Interviewer: The target is the GyrI-like domain-containing protein from Conchiformibius steedae.

Target sequence: MTDKYFSQNIISALPAFRVAGVGAWCYADAYADTVAQLQARWQQAAWAKDLPAFSRSLYCARRVAADGRLQLVWGSLCTPDATLPDEAAEIWLPPQQYQVFECNEILPLAEIWQQIQHHAPNGEPYGGFENYSPQGGVRVYIGMGGTVEMDEEIIDE

Starting minibinder: SIIEELKKMSPKEIKKNGEYKVVEIKLISPEDVEDDEYDVEVTFKRKDGKITKEKINMIDPAQMGLAWILYLILKKQ

Backbone model:
């Protein structure tokens, strides 16, 4: 594996936000199968249309647990102040920097998942998410931690 | 555009920007979008009182970050 993926990608600082939808736990090597199962559950969730979405994209958020498992939520990016349906699971991602990858023929999603496992091999607590656009594009955000100026400005006000 | 100007600014600079004030943010309905590229519409009030609307593409990380900052600013007023 080369460092070209890290050197070619955008670093993006984002504030805290949440993804709400259907959830599950898995180990990293079951990531793709678990996402597929969540997508199927999402399509059958009658309450999904009631989520207070802030984007037309769908998202898969992930949080790394201390025991090495991932918590996944597949669903919508939801405004922080809105009430969610009781059925919804959620993940809050902290204010942090992300390394961003665009999936394409050269960098398919499966290869990005190998980078995810490499990037957080010792249970790093940063998490991340994927943006699945209505047009079929996928961008992967790998949390890098760090201090985000946005939160300091928001807190000060 | 306003979006291209603001996405180059820090959150502090955006909040203190006296030329544009965010007054509304809404998700664009799929039926109102001829191009799937845009998700969010932001309404600004300029110094002269003129209302200007801009569209944001949430696939672009910089625009996603900006939209979220503008939302947080709007909700704190």
């Amino acid at each position: 594996m080369t460092d070209k993926y890290f050197s070619q990608n955008i670093i993006s600082a984002l504030p805290a936000f949440r993804v709400a939808g259907v959830g599950a736990w898995c180990y990293a090597d079951a990531y793709a199968d678990t996402v597929a199962q969540l997508q199927a559950r999402w399509q059958q969730a009658a309450w999904a249309k009631d989520l207070p979405a802030f984007s037309r994209s769908l998202y898969c958020a992930r949080r790394v647990a201390a025991d090495g498992r991932l918590q996944l939520v597949w669903g919508s990016l939801c405004t922080p102040d809105a009430t969610l349906p009781d059925e919804a699971a959620e993940i809050w991602l902290p204010p942090q920097q992300y390394q961003v990858f665009e999936c394409n023929e050269i960098l398919p999603l499966a290869e990005i998942w190998q980078q995810i496992q490499h990037h957080a091999p010792n249970g790093e607590p940063y998490g991340g998410f994927e943006n699945y656009s209505p047009q079929g594009g996928v961008r992967v955000y790998i949390g890098m931690g760090g201090t985000v100026e946005m939160d300091e400005e928001i807190i000060d006000e | 555009s306003i979006i291209e100007e603001l996405k180059k600014m820090s959150p502090k600079e955006i909040k203190k920007n006296g030329e544009y004030k965010v007054v509304e943010i809404k998700l664009i309905s799929p039926e109102d979008v001829e191009d799937d590229e845009y998700d969010v519409e932001v309404t600004f009030k300029r110094k002269d009182g003129k209302i200007t609307k801009e569209k944001i593409n949430m696939i672009d990380p910089a625009q996603m970050g900006l939209a979220w900052i503008l939302y947080l600013i709007l909700k704190k007023q």

Designer: All structures and binding effects here are computed rather than measured, and they may be mistaken.

Interviewer: What does Lys15→Leu + Ile59→Tyr + Ile69→Thr do to the binder?

Designer: Predicted binding is stronger. In a binder loop, Tyr59 keeps isoleucine's backbone hydrogen bond to target Arg139, lies against Asn131 and Gly137, and adds hydrogen bonds to Glu102 and the Val138 backbone. A ring with a hydroxyl plausibly suits this polar strand surface. In the binder's helices, Leu15 trades a salt bridge with target Glu157 for packing on Ile154, while Thr69 still touches Met150. No single substitution can take the credit, and all three enter the incumbent, the best design so far.

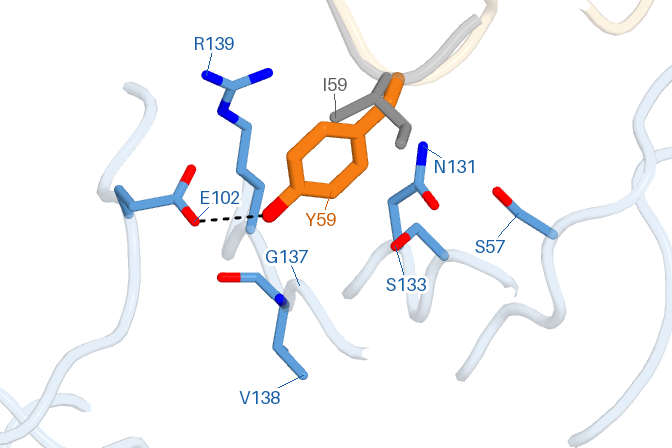
Ile59→Tyr, with the old side chain gray, the new one orange, and target residues including Glu102, Asn131 and Arg139 blue. Dashes in these pictures mark polar contacts in a single prediction; the discussion ignores those that don't recur across predictions.

Interviewer: What about Tyr59→Glu + Leu72→Gln + Lys76→Glu?

Designer: Predicted affinity decreases sharply. Glu59 forms a salt bridge with target Arg139 but gives up the ring's broad contact. In the binder's third helix, Gln72 loses leucine's packing on target Ile154, and Glu76 loses lysine's hydrogen bonds to the Ile154 and Ile155 backbone. The target's tail is acidic and may repel glutamate, though the blame cannot be apportioned.

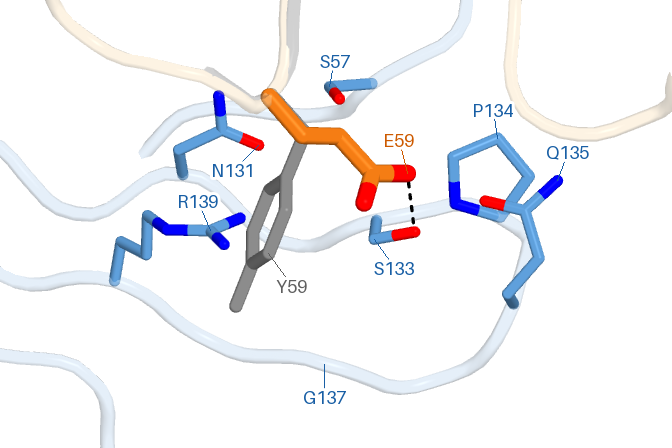
Tyr59→Glu beside target Asn131, Ser133 and Arg139.

Interviewer: How does Pro61→Lys fare?

Designer: It is a poorer predicted binder. Pro61, in the third helix, rests on target Val100, Arg139 and Tyr141. Lysine keeps Val100 and Tyr141 and reaches Ile10, but loses Arg139 and a backbone hydrogen bond to Ser12. A compact, rigid ring probably fits this largely nonpolar patch better than a long, charged chain.

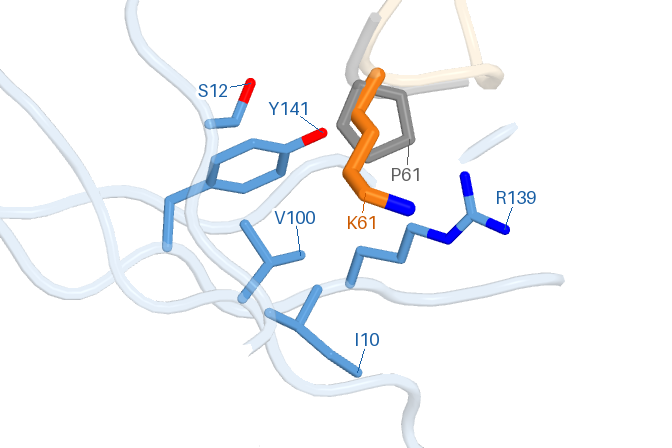
Pro61→Lys near target Ile10, Val100 and Tyr141.

Interviewer: And Met58→Val?

Designer: Predicted affinity increases, so Val58 joins the incumbent. This loop residue still packs against target Ser55, though methionine's backbone hydrogen bond to Asn131 is gone. Elsewhere, binder Asp39 gains a hydrogen bond to target Ser55 and a salt bridge with Arg56. A short, branched side chain may help the loop settle, but its own contacts don't explain the gain.

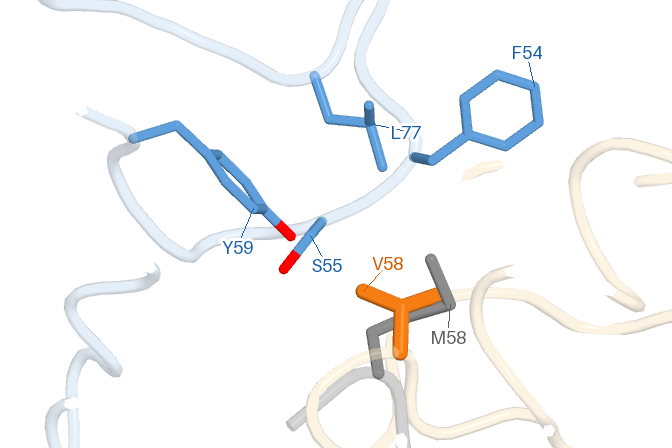
Met58→Val beside target Phe54 and Ser55.

Interviewer: What happens with Tyr59→Glu + Gly65→Pro + Lys76→Asn?

Designer: Predicted binding is much weaker. The binder shifts, and Glu59 leaves the target strands around Asn131 and Arg139 to pair with Arg56. Pro65 packs on target Leu14, which glycine only grazes, but proline can distort the helix it sits in. Asn76 loses lysine's hold on target Glu157. Any of these could contribute.

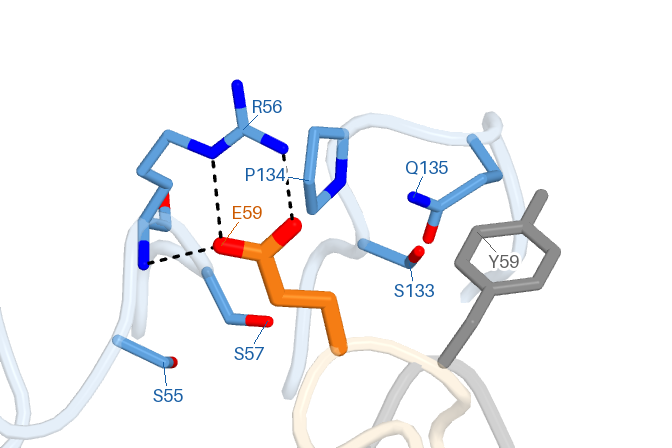
Tyr59→Glu near target Ser55, Arg56 and Pro134, with the old binder overlaid on the new pose.

Interviewer: What does Pro11→Tyr bring?

Designer: Predicted affinity is essentially unchanged. In the binder's second helix, either residue leans on target Met150. The larger ring finds no new partner, and the incumbent keeps proline.

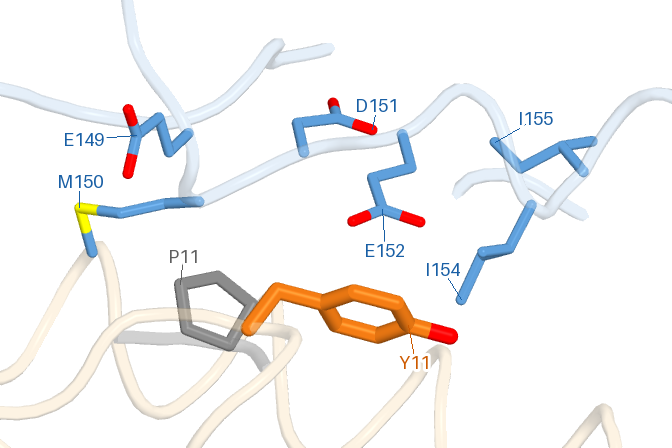
Pro11→Tyr near target Met150 and Ile154.

Interviewer: How about Pro61→Tyr?

Designer: This mutant is a far poorer predicted binder. Tyrosine touches target Ser12 and Tyr141 but loses proline's contact with Val100. Taken with the lysine result, that suggests the site favors proline's small size or backbone constraint over a longer side chain.

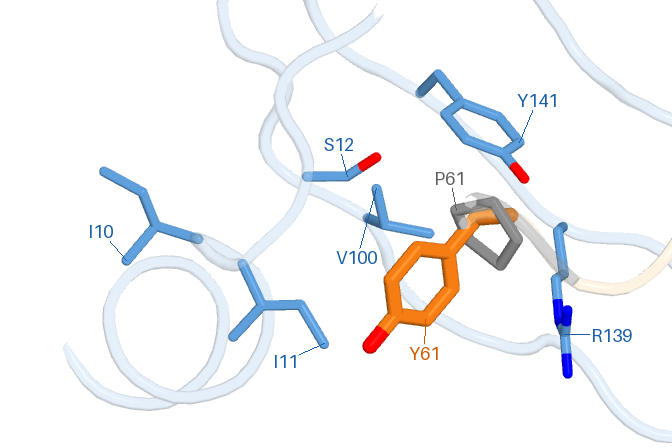
Pro61→Tyr among target Ser12, Val100 and Tyr141.

Interviewer: And Tyr71→Met?

Designer: There is a large decrease in predicted affinity. From the third helix, Tyr71 packs against target Phe54, Thr79, Pro80 and Asp81, and hydrogen-bonds to Asp81. Methionine keeps the other partners but loses Asp81 entirely. The hydroxyl, the flat ring or both seem to matter, since flexible hydrophobic bulk does not replace them.

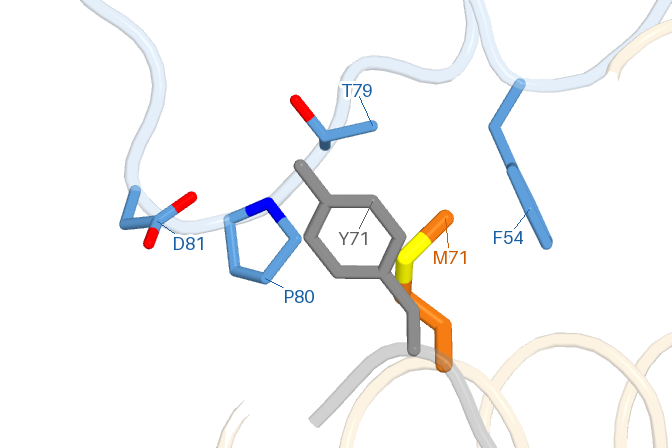
Tyr71→Met beside target Phe54, Thr79, Pro80 and Asp81.

Interviewer: What comes of Lys75→His?

Designer: Predicted binding stays about level. Farther along that helix, both residues only brush target Asp81, so there is apparently little to lose. Binder Asp32 and Asp35 gain backbone hydrogen bonds to target Arg56 without evident benefit. Lys75 stays.

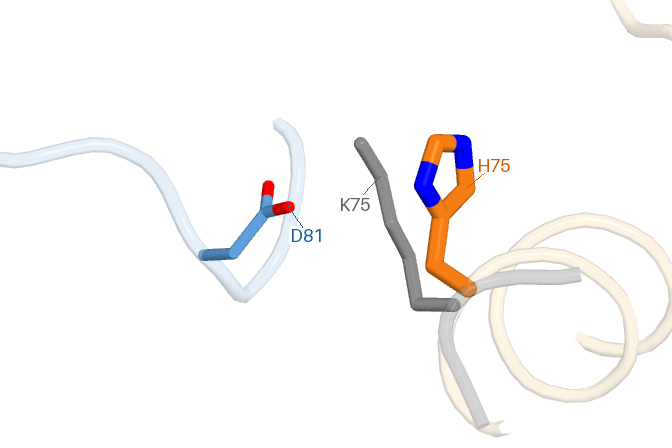
Lys75→His near target Asp81.

Interviewer: What is the effect of Tyr38→Gln?

Designer: The mutant is a comparable predicted binder. In a binder loop, Tyr38 hydrogen-bonds to target Arg56 through its backbone, whereas glutamine hardly meets it. Binder Asp39 also loses its salt bridge with Arg56, so these links look dispensable. The incumbent retains tyrosine.

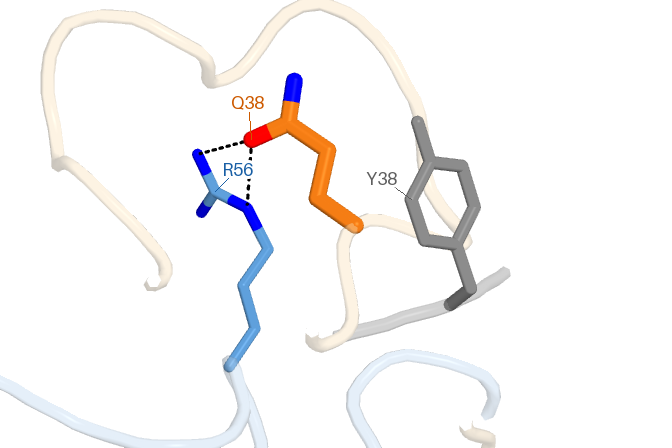
Tyr38→Gln near target Arg56, with the old binder overlaid on the new pose.

Interviewer: What about Val58→Leu?

Designer: Predicted binding becomes far weaker. Leucine keeps contact with target Ser55 and adds Phe54, while binder Pro30 and Asp39 lose packing and a salt bridge, respectively, with Arg56. Those changes hardly explain so large a drop. Since valine also beats methionine, I infer that this loop position prefers a short side chain branched close to the backbone.

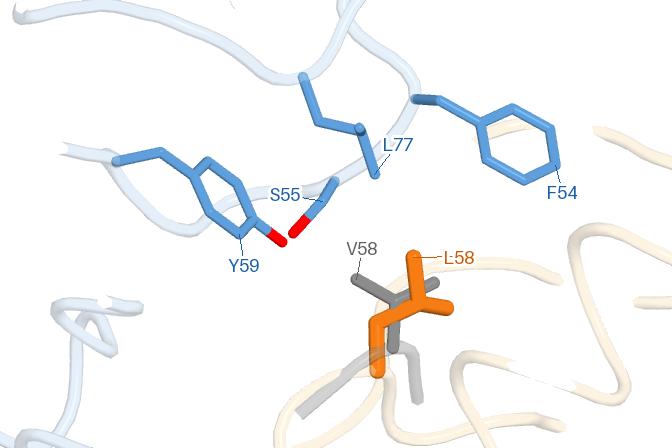
Val58→Leu beside target Phe54, Ser55 and Leu77.

Interviewer: And Glu37→Asp?

Designer: No real change in predicted affinity follows. Both acids sit in a binder loop at the fringe of target Arg56. Shortening the side chain preserves the charge and that faint contact, and Glu37 remains.

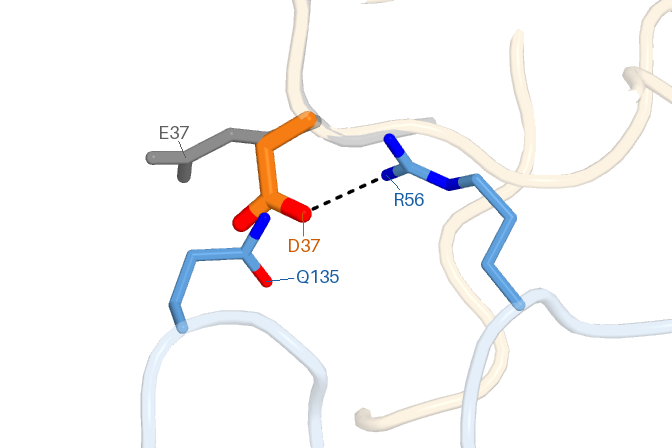
Glu37→Asp near target Arg56 and Gln135.

Interviewer: How does Trp68→Ile turn out?

Designer: It is a better predicted binder and becomes the incumbent. In the third helix, tryptophan spreads across target Pro15, Ala16, Phe17, Arg18, Phe54, Pro80 and Trp92, with a hydrogen bond to the Ala16 backbone. Isoleucine keeps just the hydrophobic cluster of Pro15, Phe17 and Phe54, and binder Met64 gains packing on target Leu14. The smaller side chain may let the helix sit more comfortably, though the contacts alone would not suggest a gain.

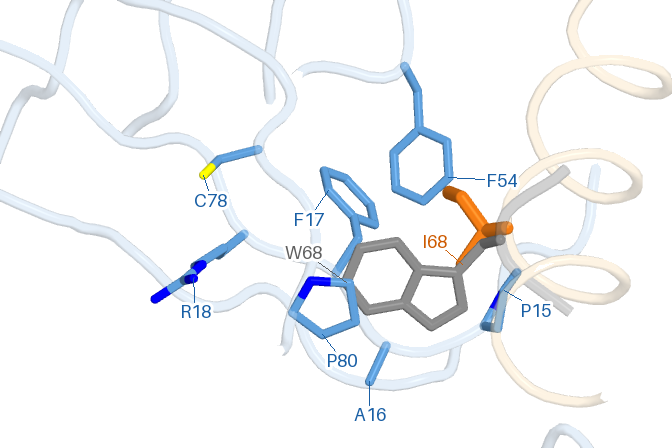
Trp68→Ile against target Pro15, Phe17 and Phe54.

Interviewer: What does Asp36→Gly do?

Designer: Predicted binding is much the same. The loop aspartate only skims target Arg56 and Gln135, while glycine makes a backbone hydrogen bond to Gln135. Added flexibility might offset that bond, or this edge may simply matter little. Asp36 is kept.

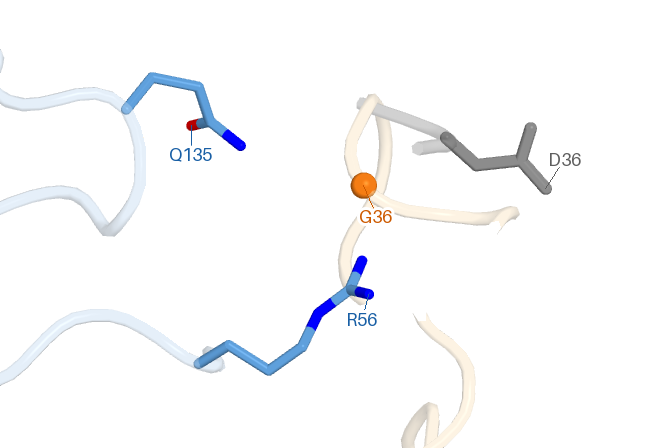
Asp36→Gly near target Arg56 and Gln135.

Interviewer: And Ala67→Met?

Designer: Predicted affinity decreases, so alanine stays. From the third helix, alanine scarcely reaches target Phe54, whereas methionine packs against it. Binder Ile68 and Tyr71 already touch that ring, so the extra bulk may crowd the site.

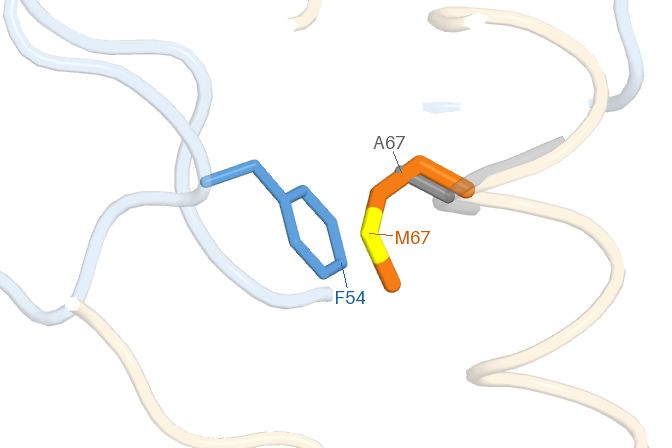
Ala67→Met beside target Phe54.

Interviewer: What happens with Arg46→Asp?

Designer: Predicted binding is neither clearly stronger nor weaker. Neither residue, on the binder's second strand, makes lasting contact with the target, which probably explains why reversing the charge is tolerated. Arg46 stays.

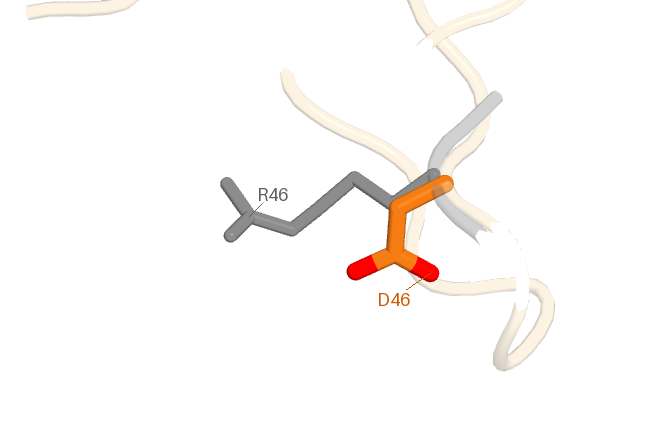
Arg46→Asp, with no target residue close enough to draw.

Interviewer: Which design comes out best overall?

Designer: The one carrying Lys15→Leu + Met58→Val + Ile59→Tyr + Trp68→Ile + Ile69→Thr. Its predicted binding is far stronger than the starting design's, and its interface is modelled with confidence.

Final sequence: SIIEELKKMSPKEILKNGEYKVVEIKLISPEDVEDDEYDVEVTFKRKDGKITKEKINVYDPAQMGLAITLYLILKKQ

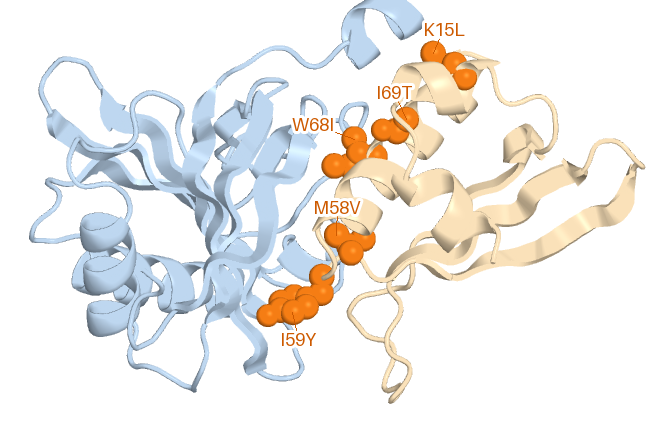
The whole final complex, with the target pale blue, the binder pale orange, and side chains that differ from the start shown as orange spheres.

Interviewer: What does this target want from a binder?

Designer: The predictions favor an interface carried by the binder's third helix and the loop leading into it. In the loop, they favor compact valine at 58 against target Ser55, and tyrosine at 59 along Asn131 and Arg139, although that tyrosine is only judged alongside other substitutions.

In the helix, they favor proline at 61 on target Val100 and Tyr141, a small residue at 67, and a medium-sized hydrophobic residue such as isoleucine at 68 against Pro15, Phe17 and Phe54. Position 71 wants tyrosine, which combines packing with a hydrogen bond to target Asp81. Binder Met64 also packs on target Phe17 and Phe129, but is never varied. Leu72 and Lys76 meet the target's tail around Ile154 and look worth keeping, though neither is changed alone.

The predictions argue against longer side chains at binder positions 58, 61 and 67, against replacing Tyr71 with methionine, and against the combinations that put glutamate at 59 and remove Lys76. Positions 11, 36, 37, 38, 46 and 75 tolerate the substitutions tried. Around target Phe54 especially, a side chain that fits appears to count for more than one that touches more.